User: The target is Escherichia coli 5-formyltetrahydrofolate cyclo-ligase: MIRQRRRALTPEQQQEMGQQAATRMMTYPPVVMAHTVAVFLSFDGELDTQPLIEQLWRAGKRVYLPVLHPFSAGNLLFLNYHPQSELVMNRLKIHEPKLDVRDVLPLSRLDVLITPLVAFDEYGQRLGMGGGFYDRTLQNWQHYKTQPVGYAHDCQLVEKLPVEEWDIPLPAVVTPSKVWEW

The starting minibinder is: MSEFDKLLKEMKKELKKLVKKYPEKEKGFEIIGAIVEDLKYNDGSVKNIKKILKVVKYDPDLLMKIFFRDR

Computed backbone of the complex, before any changes:
Amino acid sequence: MIRQRRRALTPEQQQEMGQQAATRMMTYPPVVMAHTVAVFLSFDGELDTQPLIEQLWRAGKRVYLPVLHPFSAGNLLFLNYHPQSELVMNRLKIHEPKLDVRDVLPLSRLDVLITPLVAFDEYGQRLGMGGGFYDRTLQNWQHYKTQPVGYAHDCQLVEKLPVEEWDIPLPAVVTPSKVWEW
Amino acid sequence: MSEFDKLLKEMKKELKKLVKKYPEKEKGFEIIGAIVEDLKYNDGSVKNIKKILKVVKYDPDLLMKIFFRDR
Repeated sequence: MIRQRRRALTPEQQQEMGQQAATRMMTYPPVVMAHTVAVFLSFDGELDTQPLIEQLWRAGKRVYLPVLHPFSAGNLLFLNYHPQSELVMNRLKIHEPKLDVRDVLPLSRLDVLITPLVAFDEYGQRLGMGGGFYDRTLQNWQHYKTQPVGYAHDCQLVEKLPVEEWDIPLPAVVTPSKVWEW
Repeated sequence: MSEFDKLLKEMKKELKKLVKKYPEKEKGFEIIGAIVEDLKYNDGSVKNIKKILKVVKYDPDLLMKIFFRDR
């Protein structure tokens, strides 16, 4: 249902909402202060991250993309992403930079992790993309300085989500219209 | 000291041996140690570090093929 609403957005709506959300994220204080920011590449009607990536680069911030962890199934590494980066398809049919450990940023050095989600509620609960990749990677994010921030369309807001013990709640979500904080 | 911490200490020792053999890859091996340490709080952390440590000790060519773009 929510994925169908997300997929129904026109290319023009995606572009406008992507610009609005990017502008809002760039003024969000944890992002203003960040030097290292991980983002995702949008697929399947996700909020377009390309405008945000471009604004992060223009602001002199280092941008990172997720790559499947080669040893720890269901976990992610974060690799430096710049305009000349070579992107490849991984086994999940998602684009990622070609792995080189010299480009990896350890999670302990990542300031902000911009996190995809399927849905969120007014209480800060989220429904993830499946597989639990972000949940596992950030299992105890309070042990690191890393701040996760959700990045989603306004239509992904739901009234209430069930709480699962292994779900990691987010401290904030940015949408085109609003910054949600908890 | 936890089992994970003992294995991480051994991993870092073995990575230092690889730095001596491949000094041009020192930054990469240091980062490998750091990303393994980041797994400490994940489910299955001891299983994962045992698997990685075996590769570091006994198949460094595979380790380098996995983690370095130019091998």

Advisor: Every structure and effect on binding here is a computer model's prediction, not a measurement.

User: What happens with alanine in place of the binder's Val36, methionine in place of Asn42 and phenylalanine in place of Ile52?

Advisor: Val36 has no steady target contact, Asn42 hydrogen-bonds to target Asn75, and Ile52 touches target Phe71. The design ranks better and becomes the template for further mutations. Met42 lies against target His69 and Asn75, while Phe52 meets target Phe71. Broader packing may help, though no mutation can be credited alone.

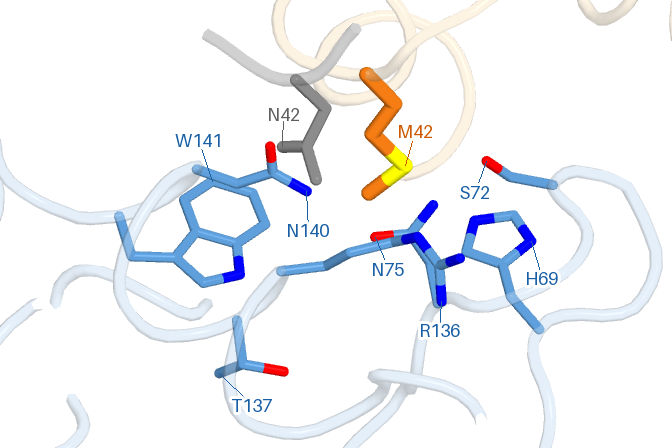
Methionine (orange) in place of Asn42 (gray), with target His69 and Asn75 (blue). Here and below, any dashes link polar atoms that lie close in one sampled model; the text goes by what most predictions agree on, which may be fewer bonds.

User: And tryptophan in place of Ile35, threonine in place of Tyr41 and methionine in place of Phe52?

Advisor: Ile35 rests on target Leu77 and Val104, Tyr41 on target His143, and Phe52 on target Phe71. Predicted affinity decreases sharply, and the binder cannot be placed reliably. Tryptophan may be too bulky here.

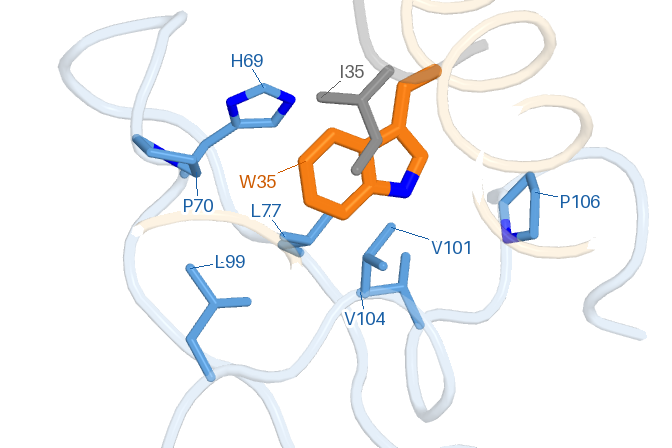
Tryptophan in place of Ile35, with target Leu77 and Val104.

User: What about tyrosine in place of Ile31 and asparagine in place of both Leu39 and Tyr41?

Advisor: Ile31 covers target Val101 and Val104, Leu39 grazes the target's Phe71 loop, and Tyr41 meets target His143. This ranks far worse, with an uncertain pose. The asparagines plausibly offer too little nonpolar surface.

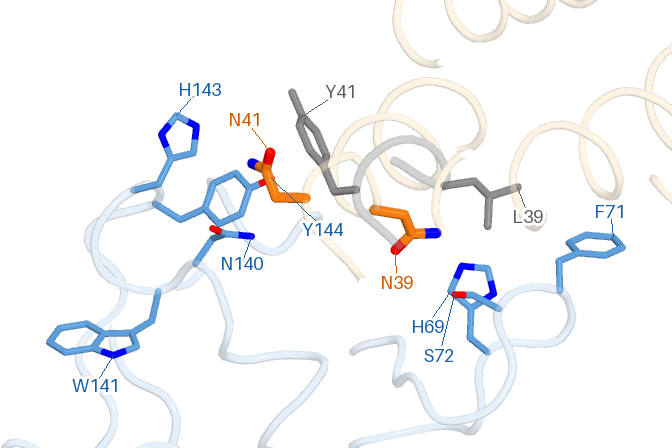
Asparagine in place of Tyr41 and Leu39, with target Phe71 and His143.

User: Leucine in place of Ile35, aspartate in place of Asn48 and glutamate in place of Asp70?

Advisor: Ile35 contacts target Leu77 and Val104, Asn48 touches target Phe71, and Asp70 forms a salt bridge with target Arg102. The mutations are predicted to weaken binding greatly. All three positions keep those partners, but binder Ile66 loses target Phe71 and binder Phe67 loses target Pro70, suggesting a disturbed fit.

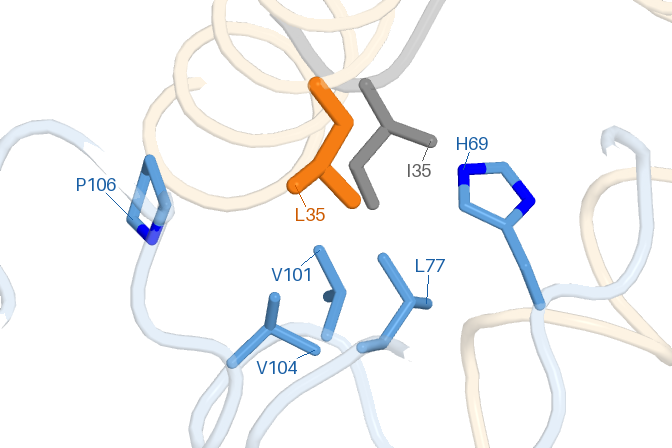
Leucine in place of Ile35, with target Leu77, Val104 and Pro106.

User: How about tyrosine in place of Ile31, methionine in place of Lys51 and aspartate in place of Arg69?

Advisor: Ile31 sits on the two target valines, and Lys51 brushes target Phe71. Arg69 hydrogen-bonds to the backbone of target Lys98 and forms salt bridges with target Asp100 and Asp103. The design ranks far worse and yields no dependable pose. Those target aspartates probably repel Asp69.

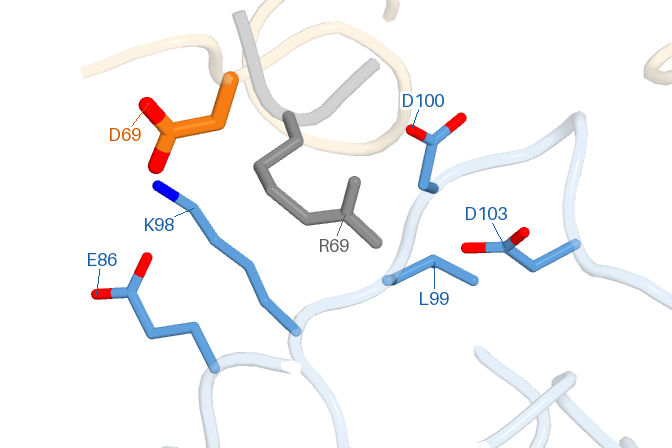
Aspartate in place of Arg69, with target Asp100 and Asp103.

User: Phenylalanine in place of Leu39, threonine in place of Met42 and leucine in place of Phe68?

Advisor: Leu39 skims the target's Phe71 loop, Met42 contacts target His69 and Asn75, and Phe68 covers target Val101. The set is predicted to destabilize the complex severely. The structure is too uncertain to show why.

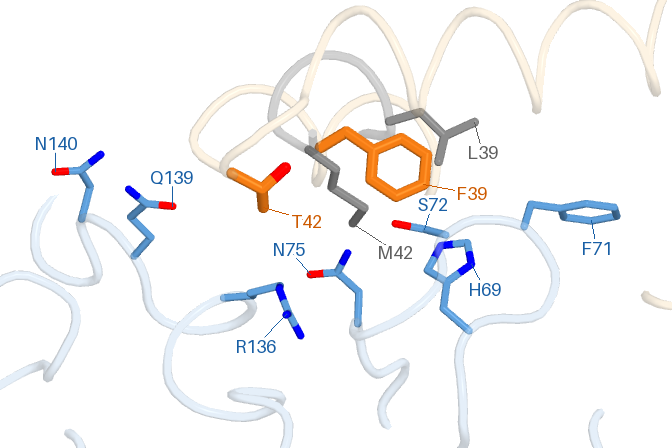
Threonine in place of Met42 and phenylalanine in place of Leu39, with target His69 and Asn75.

User: What of methionine in place of Gly28, tyrosine in place of Asn48 and lysine in place of Arg69?

Advisor: Gly28 just reaches target Val101, Asn48 touches target Phe71, and Arg69 bridges the target aspartates. Predicted affinity decreases steeply. Met28 and Tyr48 add contacts, while Lys69 loses the salt bridges and hydrogen bonds. That loss or the added bulk could be responsible.

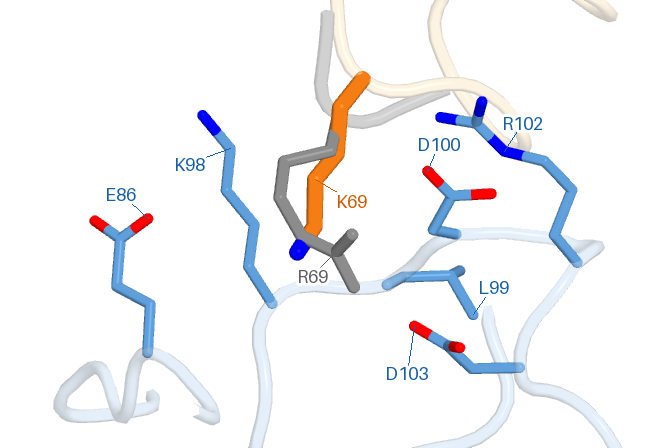
Lysine in place of Arg69, with target Lys98, Asp100 and Asp103.

User: Tyrosine in place of Ile31, isoleucine in place of both Asp38 and Phe68, and glutamate in place of Asp70?

Advisor: Ile31 and Phe68 share target Val101, Asp38 lightly touches target Leu107 and Tyr144, and Asp70 pairs with target Arg102. This ranks far worse, without a trustworthy pose. Reshaping two partners of one valine may spoil the fit.

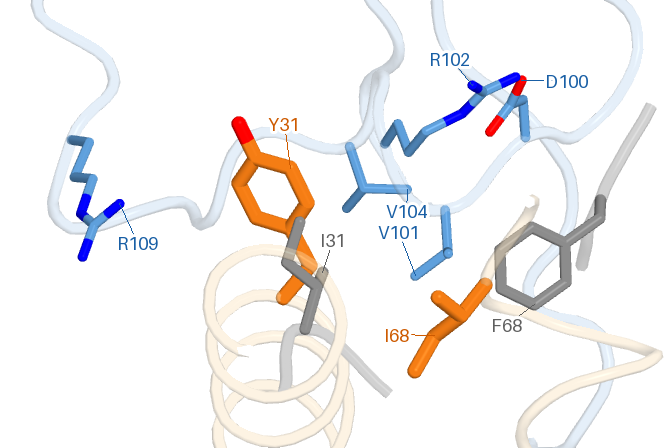
Tyrosine in place of Ile31 and isoleucine in place of Phe68, with target Val101.

User: And tyrosine in place of Lys25, methionine in place of Leu39 and glutamate in place of Met42?

Advisor: Lys25 has no steady target partner, Leu39 grazes the target's Phe71 loop, and Met42 contacts target His69 and Asn75. Predicted affinity increases greatly, making this the template. Tyr25 lies against target Arg102, as binder Ile31 and Phe68 now do. Glu42 hydrogen-bonds to target Ser72, and Met39 still only grazes the loop. Closer packing around the arginine may contribute, but no mutation is isolated.

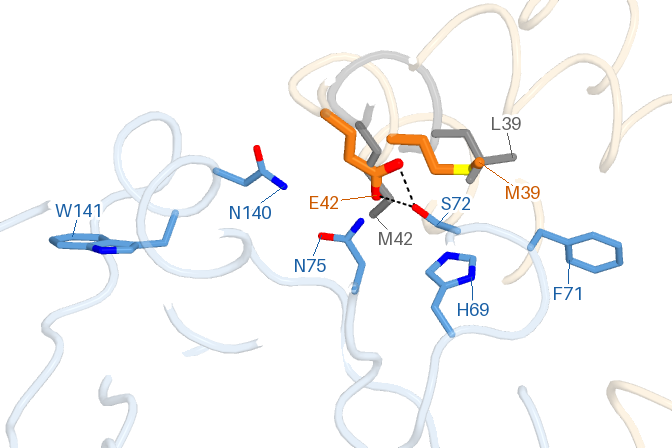
Glutamate in place of Met42 and methionine in place of Leu39, with target Ser72 and Asn75.

User: Leucine in place of both Phe52 and Phe68, with methionine in place of Ile66?

Advisor: Phe52 meets target Phe71, Phe68 covers target Val101 and Arg102, and Ile66 rests on target Pro70 and Phe71. The design ranks far worse. Both leucines keep their partners, but Met66 makes only glancing contact, and binder Arg69 loses a hydrogen bond to target Asp100. The binder's C-terminal end probably sits less snugly.

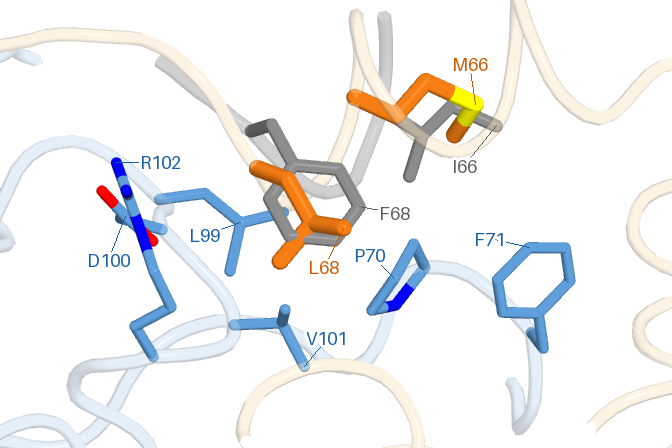
Leucine in place of Phe68 and methionine in place of Ile66, with target Pro70 and Val101.

User: What about asparagine in place of Glu14, methionine in place of Glu42 and leucine in place of Ile49?

Advisor: Only Glu42 steadily contacts the target, at Ser72 and Asn75. The ranking is about the same, so the template stays. Met42 trades the hydrogen bond for packing against target His69, perhaps an even exchange.

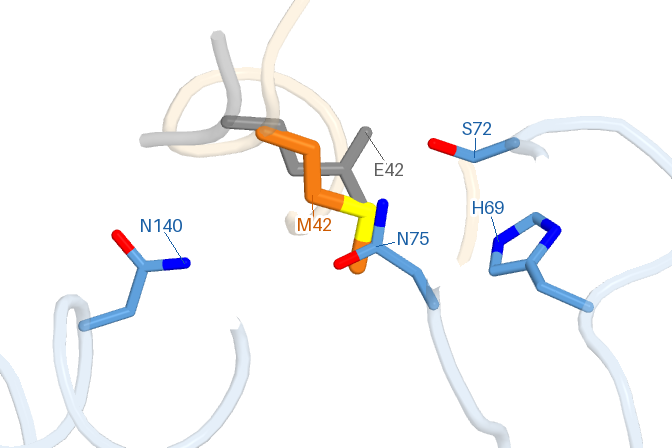
Methionine in place of Glu42, with target His69 and Ser72.

User: Phenylalanine in place of Glu42, methionine in place of Phe52 and lysine in place of Arg69?

Advisor: Glu42 bonds to target Ser72, Phe52 meets target Phe71, and Arg69 bridges the target aspartates. Predicted affinity hardly changes, and the template stands. Phe42 spreads over target Ser72, Asn75, Leu107 and Asn140, Met52 keeps its partner, and Lys69 loses the salt bridges. The extra packing may offset that loss, or positive charge alone may suffice.

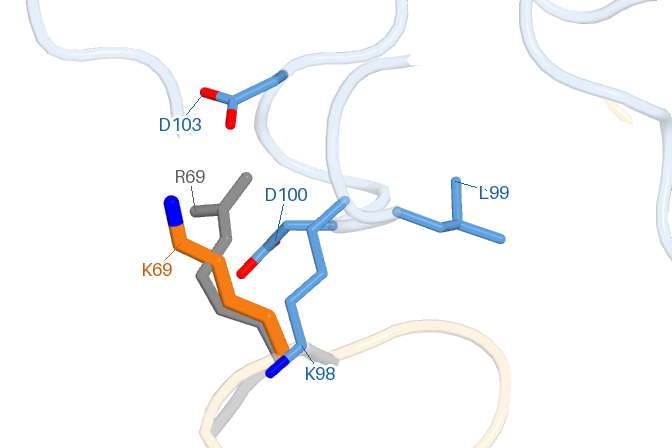
Lysine in place of Arg69, with target Asp100 and Asp103.

User: And the same set, but with tyrosine in place of Glu42?

Advisor: From the same starting contacts, this too ranks about level and is not carried forward. Tyr42 touches target Ser72, Asn75 and Asn140, suggesting room for either ring.

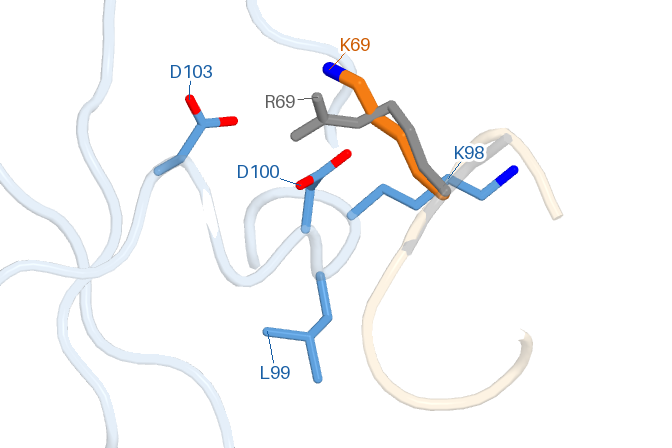
Lysine in place of Arg69, with target Lys98 and Asp100.

User: Glutamine in place of both Tyr25 and Tyr41, phenylalanine in place of Val55 and histidine in place of Phe68?

Advisor: Tyr25 and Phe68 share target Arg102, Val55 touches target Phe71, and Tyr41 spans target Asn140, His143 and Tyr144. Binding is predicted to weaken drastically, and no reliable arrangement emerges. Lost aromatic packing is one possible cause.

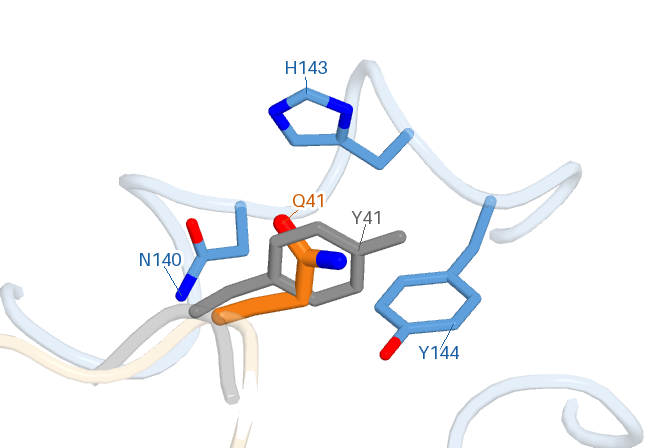
Glutamine in place of Tyr41, with target Asn140, His143 and Tyr144.

User: How about methionine in place of Gly28, valine in place of Tyr41 and asparagine in place of Arg69?

Advisor: Gly28 skims target Val101 and Arg102, Tyr41 covers the target's His143 patch, and Arg69 pairs with the target aspartates. This ranks far worse. Met28 packs more closely, but binder Tyr25 and Ile31 lose contacts, possibly through crowding. Val41 keeps only target Asn140, and Asn69 forms no salt bridges, so both likely hold less firmly.

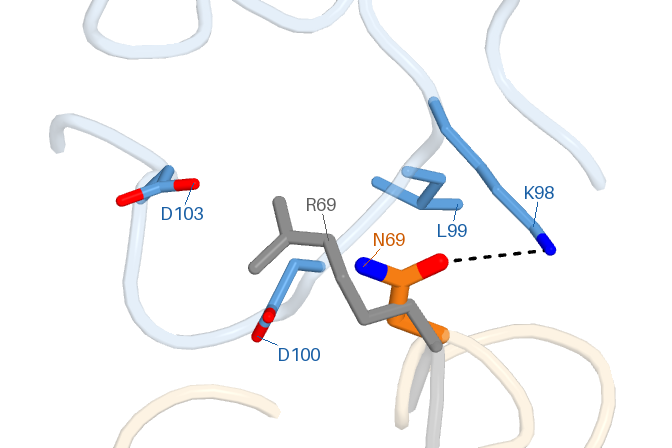
Asparagine in place of Arg69, with target Lys98 and Asp100.

User: Lysine in place of Tyr25, methionine in place of both Ile32 and Glu42, and histidine in place of Arg71?

Advisor: Tyr25 touches target Arg102, Ile32 meets target Val101, Glu42 bonds to target Ser72, and Arg71 has no steady target contact. The mutations are predicted to strengthen binding slightly, giving a new template. Met32 keeps target Val101 and Met42 contacts target His69 and Asn75, while Lys25 and His71 make no lasting contact. Binder Met39 now settles against target His69 and Phe71, which may explain the small gain.

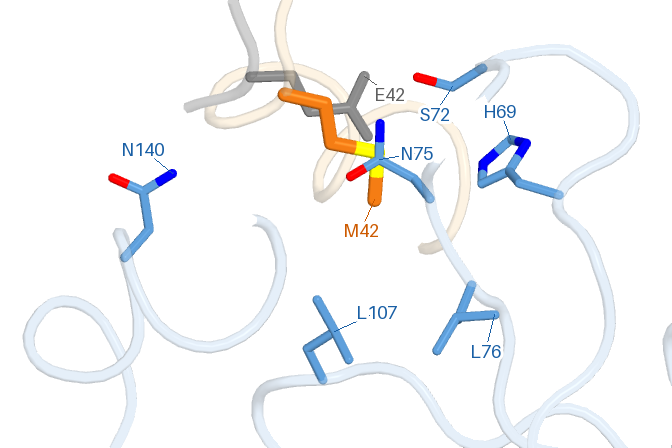
Methionine in place of Glu42, with target His69 and Asn75.

User: What of isoleucine in place of Tyr41, valine in place of Ile66, glutamate in place of Phe68 and tyrosine in place of Arg69?

Advisor: On the target, these respectively contact the His143 patch, Pro70 and Phe71, Val101 and Arg102, and Lys98 and the aspartates. Predicted affinity decreases sharply. The binder's tail rearranges: Glu68 pairs with target Lys98, and Tyr69 takes over target Val101 and Arg102. The new salt bridge apparently cannot make up for the lost contacts.

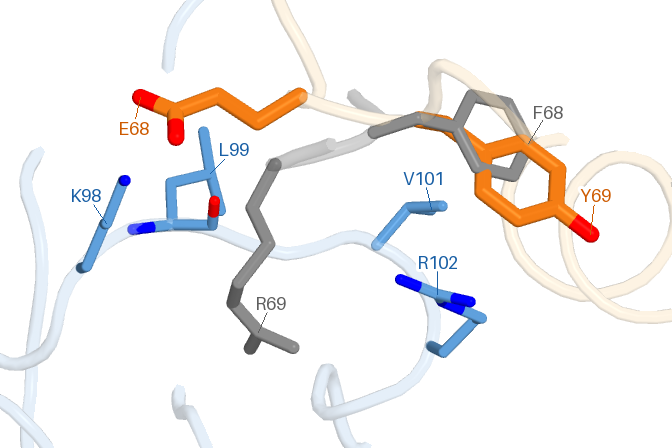
Tyrosine in place of Arg69 and glutamate in place of Phe68, with target Lys98 and Val101 and the old binder overlaid on the new pose.

User: Phenylalanine in place of Ile35, asparagine in place of Met42 and tyrosine in place of Phe67?

Advisor: Ile35 rests on target Leu77 and Val104, and Met42 on target His69 and Asn75. Phe67 nestles among target Pro70, Phe71, Leu99 and Val101, sharing a backbone hydrogen bond with the last. The design ranks far worse, its placement unresolved. These nonpolar sites may accept neither extra bulk nor a hydroxyl.

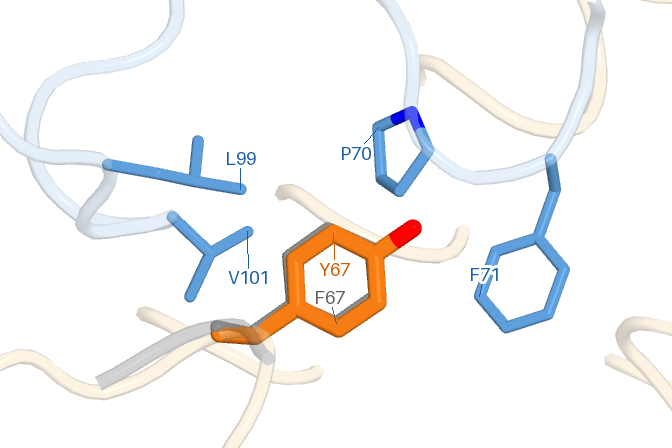
Tyrosine in place of Phe67, with target Pro70, Phe71, Leu99 and Val101.

User: Serine in place of Tyr41, tyrosine in place of Arg69 and glutamate in place of Asp70?

Advisor: Tyr41 covers the target's His143 patch, Arg69 bridges the target aspartates, and Asp70 pairs with target Arg102. The set is predicted to destabilize the complex. Ser41 scarcely reaches the target, Tyr69 touches only target Lys98, and Glu70 has no steady partner. Lost packing and salt bridges are the likely cost.

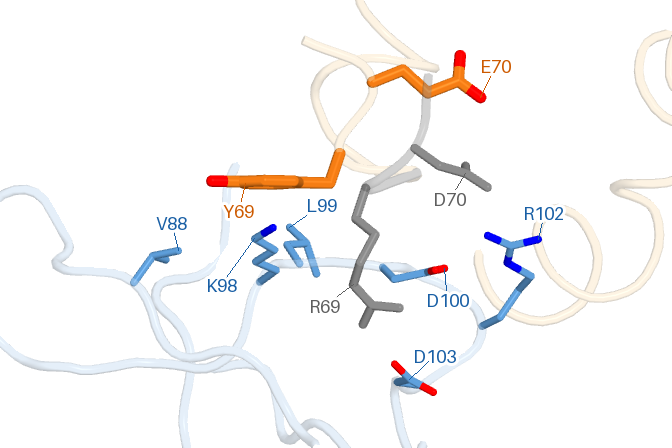
Tyrosine in place of Arg69 and glutamate in place of Asp70, with target Asp100 and Arg102.

User: Which design ranks best overall?

Advisor: The last template, which ranks far better than the start and has a confidently predicted interface. It carries forward Met32, Ala36, Met39, Met42, Phe52 and His71: MSEFDKLLKEMKKELKKLVKKYPEKEKGFEIMGAIAEDMKYMDGSVKNIKKFLKVVKYDPDLLMKIFFRDH

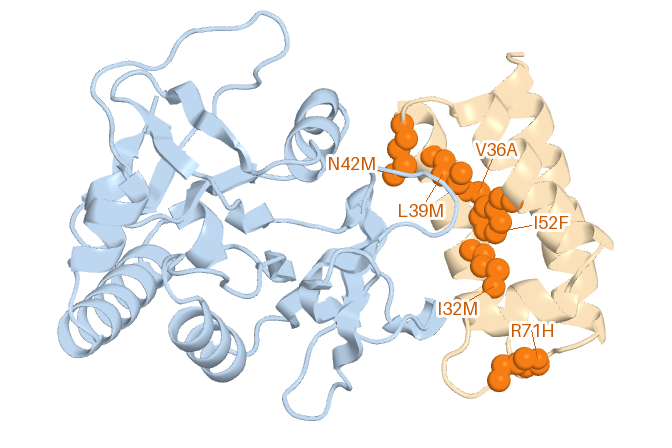
The final complex, with the target pale blue, the binder pale orange and side chains that differ from the start as orange spheres.

User: What does this target want from a binder?

Advisor: The mutations come in groups, so each preference is an inference. The predictions favor closely fitted nonpolar side chains: Ile31 and Ile35 on target Leu77, Val101 and Val104, Ile66 and Phe67 on target Pro70 and Phe71, and Phe68 on target Val101 and Arg102. They also favor aromatic Tyr41 against target His143 and Tyr144, a positive residue at binder position 69 facing the target aspartates, and Asp70 beside target Arg102.

Flexible Met39, beside target His69 and Phe71, appears in all the highest-ranking designs. Binder position 42 accommodates methionine, glutamate or an aromatic ring, and position 52 phenylalanine or methionine.

The predictions argue against rings at binder positions 31 and 35, methionine at 28, replacing Tyr41 or Phe68, and removing the positive charge at 69.